Scientist: The target is OV-16 antigen, with this sequence: METDGIVPDTVDEAPSAKITITYPGGVEVEFGGELTPTQVKDEPEVKWDANPEKYYLLSMVDPDAPSRMDPKFREINHWLVGNIKGTNVTTGEVIMPYTGSKPGNGSGLHRYIFLIFEQKGKLTFDELDDPDARTNRRSFSIRRFAKKYNLGKAYAGNYYHAQWEPYVDTVRKS

The starting minibinder is: SPEAEEYAELRAAIIRAFDRFMRENRKLYARLSGRMSEGQKRAFIRYLRESEAFFREAFAAAFARIEELLREAEERSQ

Structure prediction before any mutation:
């Protein structure tokens, strides 16, 4: 994460634990590897070494929109789920539903970063009552969000790179 | 316009070249890091960050200026 600039672009410290991420079709995220937009179009299974008595927050962000060289919309909020008890993401409250990687033609490689935060207890998320926060993915800050809810250092992480392929133009609506 | 397409292709080529430069440097780090002190590792990571910041700064103004000129030219043609 440090050699790819995720520290300090997205987090202040690299998480010490790894997230296991498996996309439909058995495609697993290799730490810092490259996947295609087609491979990641649908919501993955996500697992980590969770304490079943604790609550967790899952975040997926792209800091490289519209490109890593000109990240005007840093970060794109691709997925945000809070109040996950243990490792079962489906038990959580969806603040922002999953959307797959849709990097623009000619924008180069984007980083798609998954972070797990341990919550100190169950939380109430203001964003659930804010229509703009529920629909606007641009200019999110996981750093600001984590500070707002006192989430501390990311507990676990993983990431992949993706770049444009013709599939993106068949599904892109923005 | 043909000029906007040529610019887009050149911009994409520059981005690809930079992505490759950074990727090859990360590979070099992976090969050498086992033979580095903690101070040398931090220095190499700082080099990667400074290289990215330098490229971003150098090209941001040029891209913004060229894109503005292309937009203005297209508006006058419409």
């Amino acid at each position: 994460m440090e050699t790819d600039g995720i520290v300090p672009d997205t987090v202040d410290e690299a998480p010490s634990a790894k997230i296991t991420i498996t996309y439909p079709g058995g495609v697993e995220v290799e730490f810092g590897g490259e996947l295609t937009p087609t491979q990641v179009k649908d919501e993955p299974e996500v697992k980590w070494d969770a304490n079943p008595e604790k609550y967790y927050l899952l975040s997926m962000v792209d800091p490289d929109a519209p490109s890593r060289m000109d990240p005007k919309f840093r970060e794109i909020n691709h997925w945000l789920v809070g109040n996950i008890k243990g490792t079962n993401v489906t038990t959580g409250e969806v603040i922002m539903p999953y959307t797959g990687s849709k990097p623009g033609n000619g924008s180069g490689l984007h980083r798609y970063i998954f972070l797990i935060f341990e919550q100190k207890g169950k939380l109430t998320f203001d964003e659930l009552d804010d229509p703009d926060a529920r629909t606007n993915r641009r200019s999110f800050s996981i750093r600001r969000f984590a500070k707002k809810y006192n989430l501390g250092k990311a507990y676990a992480g993983n990431y992949y790179h993706a770049q444009w392929e013709p599939y993106v133009d068949t599904v892109r609506k923005s | 316009s043909p000029e906007a397409e040529e610019y887009a292709e050149l911009r994409a080529a520059i981005i690809r070249a930079f992505d490759r430069f950074m990727r090859e440097n990360r590979k070099l780090y992976a090969r050498l890091s086992g033979r580095m002190s903690e101070g040398q590792k931090r220095a190499f990571i700082r080099y990667l960050r400074e290289s990215e910041a330098f490229f971003r700064e150098a090209f941001a103004a040029a891209f913004a200026r060229i894109e503005e000129l292309l937009r203005e030219a297209e508006e006058r043609s419409q």

Every structure and binding outcome here comes from computation rather than measurement.

What happens in the first step, mutating the binder's tyrosine 29 to isoleucine?

Colleague: Computed binding goes down. Tyr29, on the first helix, rests against the target's Thr3. With isoleucine the binder has no reliable placement, so we can only infer that a short, branched side chain is a poor substitute for the ring. The starting design remains the parent sequence, on which the next mutation is made.

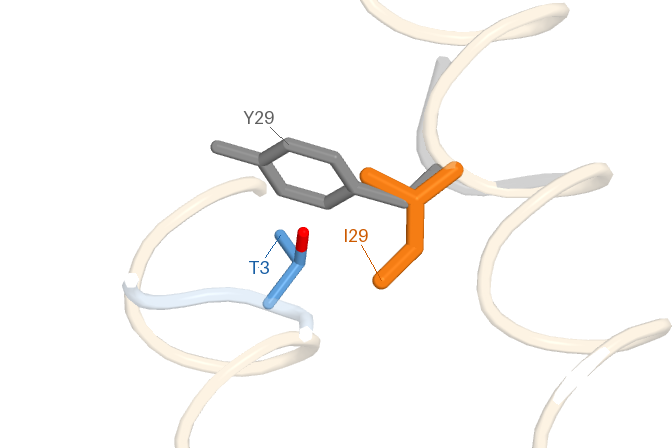
Tyrosine 29 to isoleucine beside target Thr3, with the old side chain gray, the new one orange and target residues blue. Each close-up shows one of several predicted models, with close polar atoms joined by dashes; only those that persist from model to model count as bonds in the text.

Scientist: What about glutamine 78 to phenylalanine, at the binder's C terminus?

Colleague: That comes out ahead in the prediction and becomes the parent sequence. Neither residue makes steady contact with the target. Elsewhere, binder Arg26 is no longer close to target Arg68, which may ease repulsion between positive charges, though the contacts don't show how the terminal mutation would cause that.

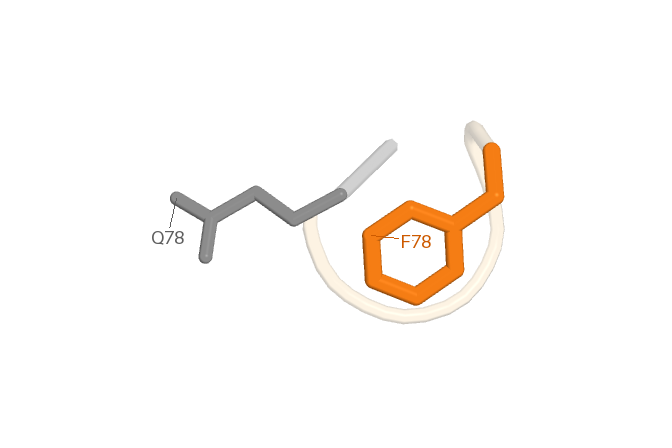
Glutamine 78 to phenylalanine, with the old binder laid onto the new pose and no target residue near enough to draw.

Scientist: And isoleucine 15 to glutamine, together with methionine 22 to alanine?

Colleague: The pair is predicted to bind more weakly and is dropped. Both sit on the first helix, where Ile15 touches target Ser107 and Met22 has no lasting target contact. The mutant's position is uncertain. Losing hydrophobic bulk could disturb either the interface or the binder's own packing, and neither mutation can be singled out.

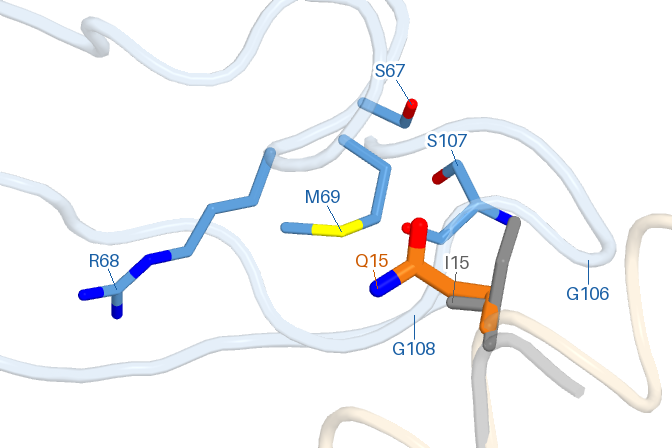
Isoleucine 15 to glutamine, near target Ser67 to Met69 and Gly106 to Gly108.

Scientist: How does arginine 49 to phenylalanine fare?

Colleague: It gives a large predicted loss, so arginine stays. Arg49, on the second helix, lies against target Pro8, and no dependable complex emerges with phenylalanine. Since that target loop carries several acidic residues, a flexible, positive side chain plausibly suits it better than a rigid, neutral ring.

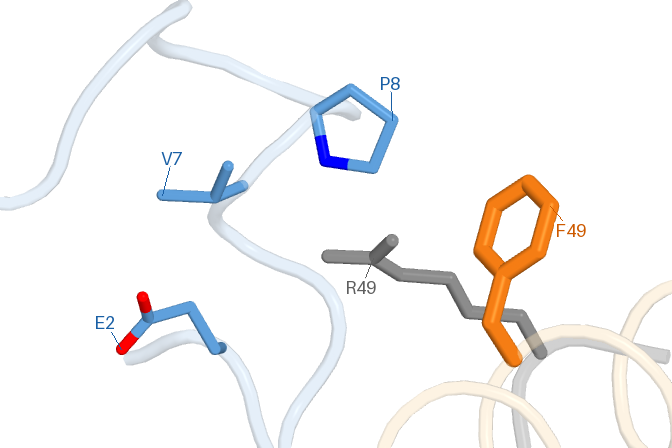
Arginine 49 to phenylalanine, with target Glu2, Val7 and Pro8.

Scientist: Suppose tyrosine 29 goes to histidine and arginine 56 to lysine?

Colleague: That design comes out behind in the prediction, and neither mutation is kept. In the parent sequence, Tyr29 meets target Thr3, while Arg56 on the second helix hydrogen bonds to the backbone of target Arg68 and leans on target Met69. The mutant cannot be placed with confidence. Lysine keeps the charge but has less reach and fewer hydrogen bond donors, and histidine offers a smaller ring, so either could contribute.

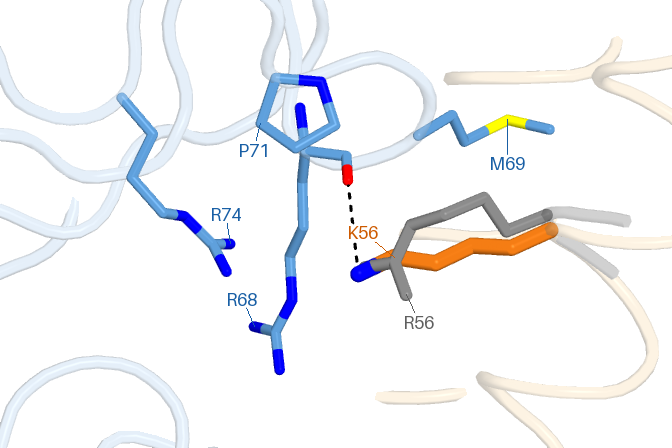
Arginine 56 to lysine, with target Arg68, Met69, Pro71 and Arg74.

Scientist: What does glutamate 9 to arginine do?

Colleague: Computed binding drops, and the parent sequence stands. This first-helix position has no steady target contact with either charge. Binder Arg23 gains a salt bridge to target Glu34, but binder Arg26 is again near target Arg68. That repulsion may count against it, although the link is indirect.

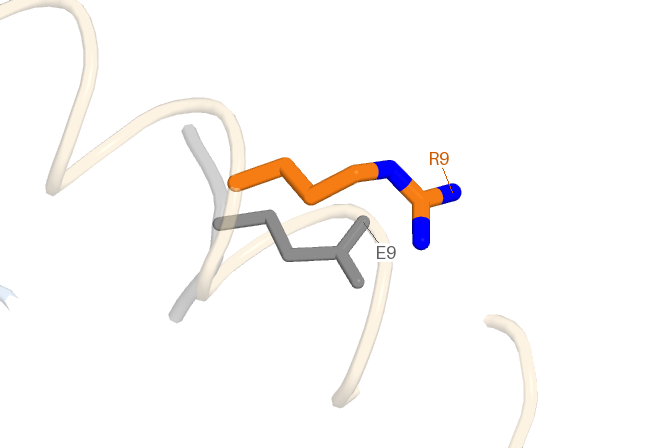
Glutamate 9 to arginine, with no target residue close enough to show.

Scientist: And glutamate 72 to alanine, on the second helix?

Colleague: This is a predicted loss, so Glu72 stays. Neither side chain engages the target, yet the interface shifts. Target Met69 loses its packing with binder Phe18 and Phe59, while gaining contact with binder Phe63 and a backbone hydrogen bond from binder Arg56. Binder Arg23 also pairs with target Glu34. Perhaps the lost aromatic packing outweighs these additions.

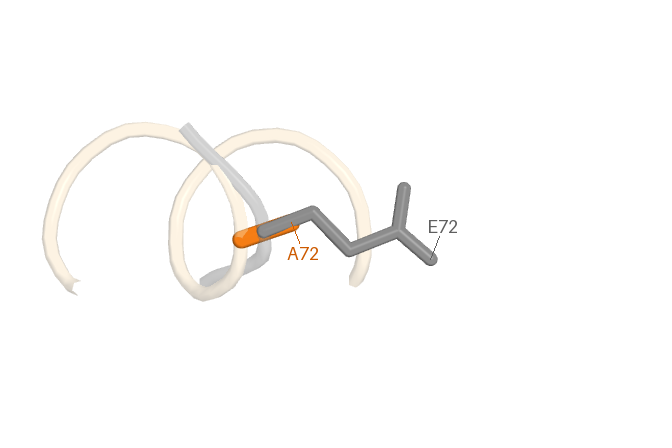
Glutamate 72 to alanine, with the old binder overlaid on the new pose and no target residue within drawing range.

Scientist: What if isoleucine 15 and phenylalanine 59 both become leucine?

Colleague: Computed binding falls sharply, and both mutations are discarded. Binder Ile15 contacts target Ser107 and binder Phe59 contacts target Met69, whereas the mutant has no trustworthy pose. Leucine is hydrophobic too, which suggests that shape matters at one or both positions.

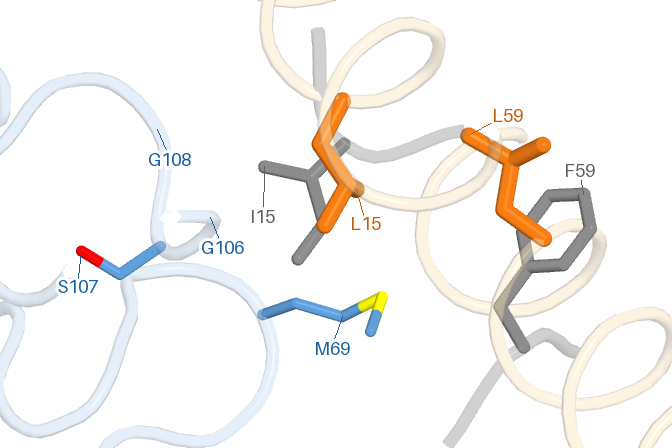
Isoleucine 15 to leucine and phenylalanine 59 to leucine, with target Met69, Gly106, Ser107 and Gly108.

Scientist: How about arginine 23 to histidine with phenylalanine 63 to lysine?

Colleague: This design is predicted to bind much more tightly and becomes the parent sequence. On the first helix, Arg23 only grazes target Leu109, and His23 has no steady contact. On the second, Phe63 has no stable partner, but Lys63 forms a salt bridge with target Asp70, despite the like charge of target Lys72 nearby.

Binder Phe59 now also touches Asp70, binder Arg56 comes near target Arg111, and binder Arg26 stops packing against target Thr3 and Asp4. The new salt bridge is an attractive explanation, but this step doesn't separate the two mutations.

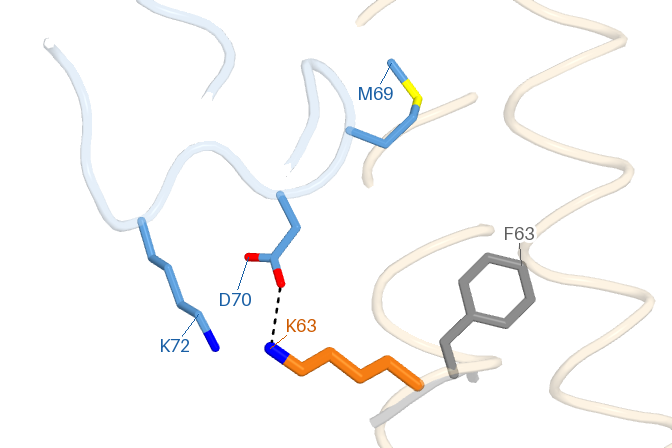
Phenylalanine 63 to lysine, with target Met69, Asp70 and Lys72.

Scientist: What comes of tyrosine 47 to phenylalanine plus arginine 76 to lysine?

Colleague: Computed binding is about the same, so the parent sequence is retained. Both are conservative mutations on the second helix, and neither position holds a target contact before or after.

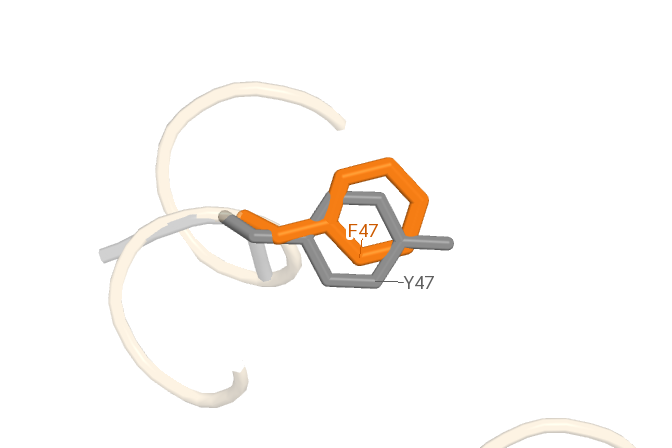
Tyrosine 47 to phenylalanine, with no target residue near enough to appear.

Scientist: And arginine 76 to lysine alone?

Colleague: The prediction is again essentially level, and the mutation isn't adopted. One positive side chain replaces another away from the interface. Taken with the previous step, this suggests that the hydroxyl of binder Tyr47 also matters little.

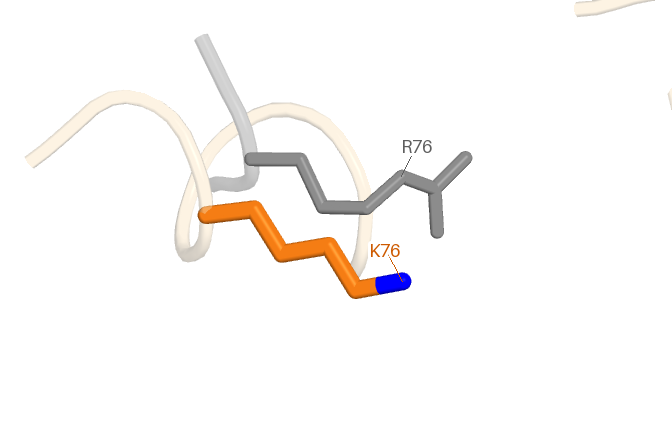
Arginine 76 to lysine, with no target residue close enough to draw.

Scientist: What happens with tyrosine 29 to glutamine?

Colleague: It comes out far behind in the prediction, so tyrosine remains. Gln29 still touches target Thr3 and even adds a hydrogen bond to it. Elsewhere, however, the parent sequence's contact between binder Ile15 and target Met69 disappears, and binder Arg49 loses a salt bridge to target Asp9 while moving away from target Arg68. Isoleucine and histidine also appear in losing designs, so tyrosine's broad ring may help seat the whole binder.

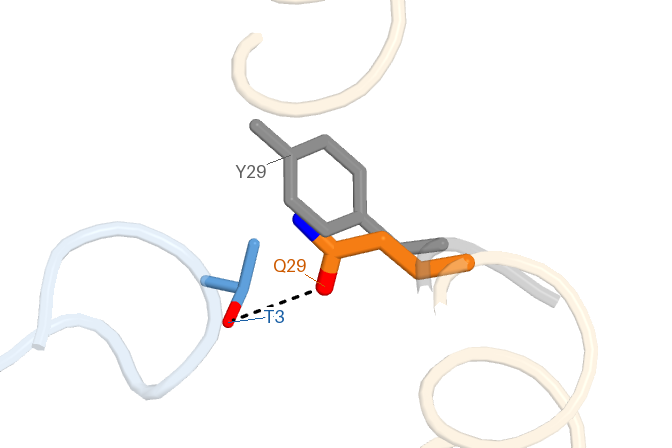
Tyrosine 29 to glutamine, beside target Thr3.

Scientist: How do aspartate 19 to asparagine and lysine 63 to isoleucine do together?

Colleague: They produce a large predicted loss and are set aside. Asn19, on the first helix, keeps aspartate's hydrogen bond to the backbone of target Leu109 but loses the packing there. Ile63 merely brushes target Met69 and Asp70, with no salt bridge. Binder Arg49 also loses its bridge to target Asp9, and new backbone hydrogen bonds to target Val7 and Met69 apparently don't compensate. The missing charge pairs are a plausible cause, though the mutations' effects are entangled.

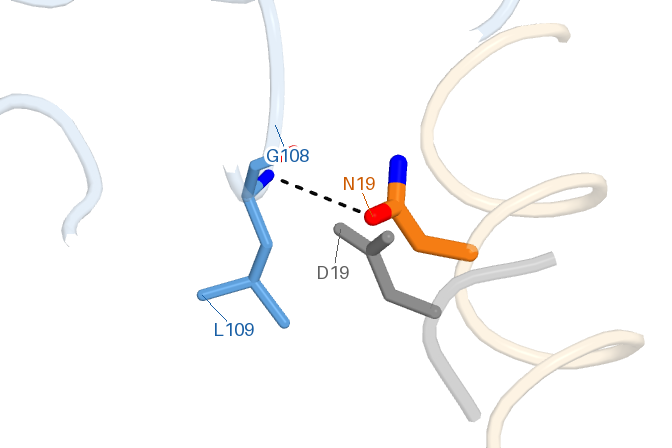
Aspartate 19 to asparagine, with target Gly108 and Leu109.

Scientist: What about glutamate 52 to aspartate?

Colleague: Computed binding goes down steeply, and Glu52 is kept. From the second helix it forms a salt bridge with target Arg68, while lying near the negative target Asp9. The aspartate version has no reliable placement. Its charge is identical but it is one methylene shorter, so reach toward Arg68 may be what counts.

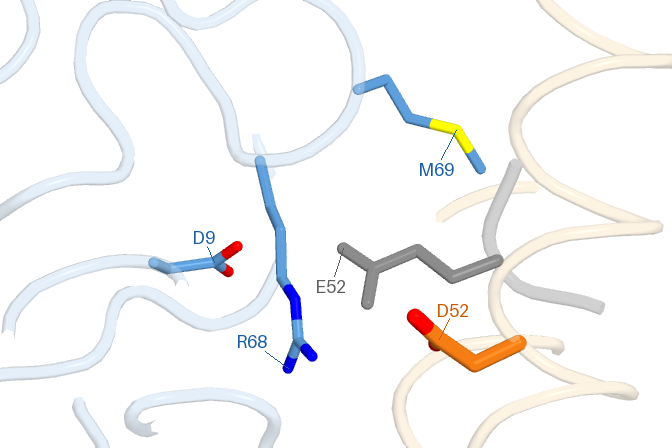
Glutamate 52 to aspartate, with target Asp9, Arg68 and Met69.

Scientist: And aspartate 19 to methionine with leucine 48 to serine?

Colleague: The combination is predicted to bind more weakly and isn't carried forward. Met19 lies against target Gly108 and Leu109 but gives up the backbone hydrogen bond. On the second helix, Leu48 sits against target Thr3, which the smaller serine scarcely reaches. Either loss could matter.

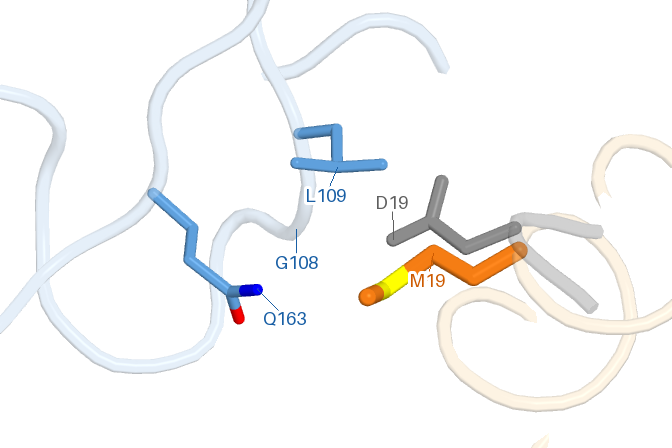
Aspartate 19 to methionine, with target Gly108, Leu109 and Gln163.

Scientist: What does aspartate 19 to leucine do by itself?

Colleague: It falls well behind in the prediction, leaving the parent sequence in place. Leu19 contacts target Arg68 and Gly108, and binder Glu52 adds packing against Arg68, but both the hydrogen bond and the packing with target Leu109 vanish. Every replacement tried at position 19 loses at least one of those interactions, suggesting that aspartate is favored for supplying both.

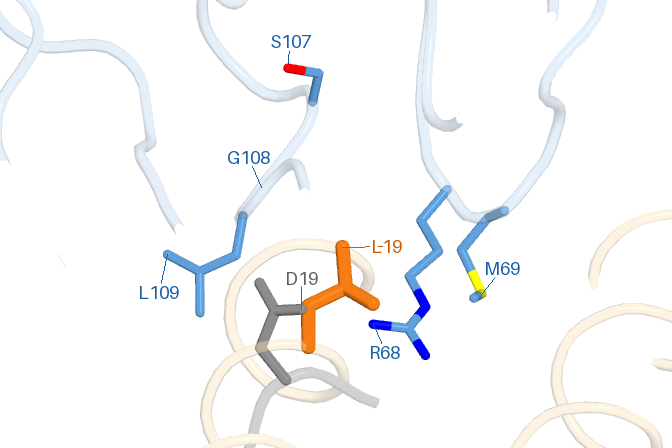
Aspartate 19 to leucine, with target Arg68, Met69, Ser107, Gly108 and Leu109.

Scientist: How about arginine 56 to tyrosine with lysine 63 to leucine?

Colleague: That design is predicted to bind far more weakly and is dropped. In the parent sequence, Arg56 engages the backbone of target Arg68 and rests on target Met69, while Lys63 pairs with target Asp70. The mutant's pose is uncertain. Both original residues sit near positive target side chains, but any relief from removing their charges seems not to offset what is lost. How much each mutation costs is unresolved.

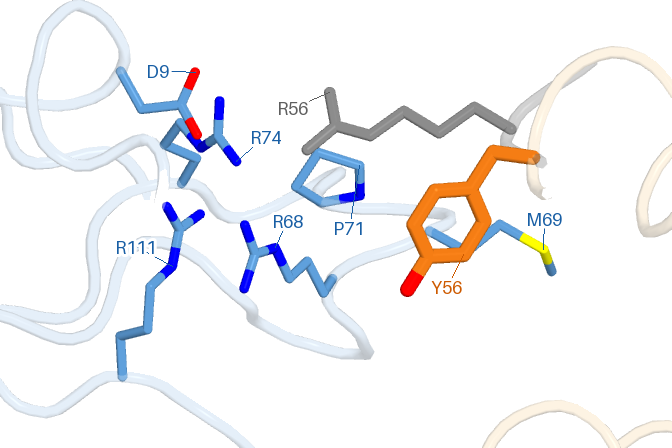
Arginine 56 to tyrosine, with target Asp9, Arg68, Met69, Pro71, Arg74 and Arg111.

Scientist: Which design is best overall?

Colleague: The one carrying glutamine 78 to phenylalanine, arginine 23 to histidine and phenylalanine 63 to lysine. It is predicted to bind much more tightly than the start, with a confidently modelled interface.

Its sequence is: SPEAEEYAELRAAIIRAFDRFMHENRKLYARLSGRMSEGQKRAFIRYLRESEAFFREAFAAAKARIEELLREAEERSF

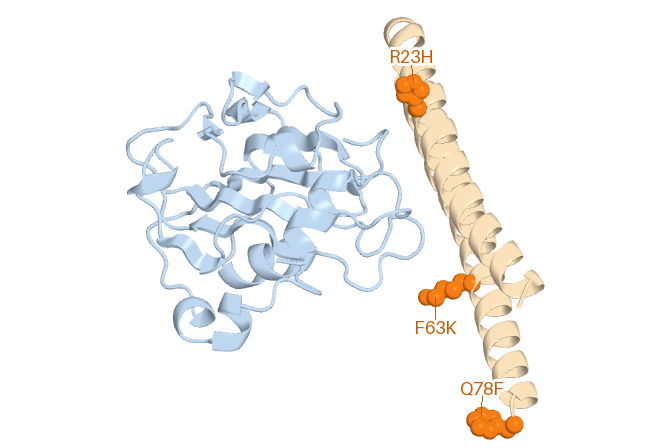
The whole final complex, with the target pale blue, the binder pale orange and side chains that differ from the start as orange spheres.

Scientist: So what does this target want from a binder?

Colleague: The predictions favor hydrophobic packing around target Met69, supplied by binder Ile15, Phe18, Phe55 and Phe59. At the target's N-terminal loop, they favor the binder's aromatic Tyr29 and aliphatic Leu48 against Thr3, with binder Ile45 against Glu2.

Around these patches they favor well-placed charges: binder Arg26, Arg49, Glu52 and Lys63 pair with target Asp4, Asp9, Arg68 and Asp70, respectively. The target's loop backbone takes hydrogen bonds from binder Asp19 at Leu109 and binder Arg56 at Arg68. Binder His23 and Phe78 belong to the best design but have no steady contact to explain a role.

The predictions disfavor shortening binder Glu52, putting phenylalanine at 49, making 19 hydrophobic or trading Tyr29 for the smaller residues tried. Designs replacing Arg56 or Lys63 also lose, though always alongside another mutation. Keeping a charge or adding a hydrogen bond does not ensure better computed binding, and even mutations away from the interface can shift it.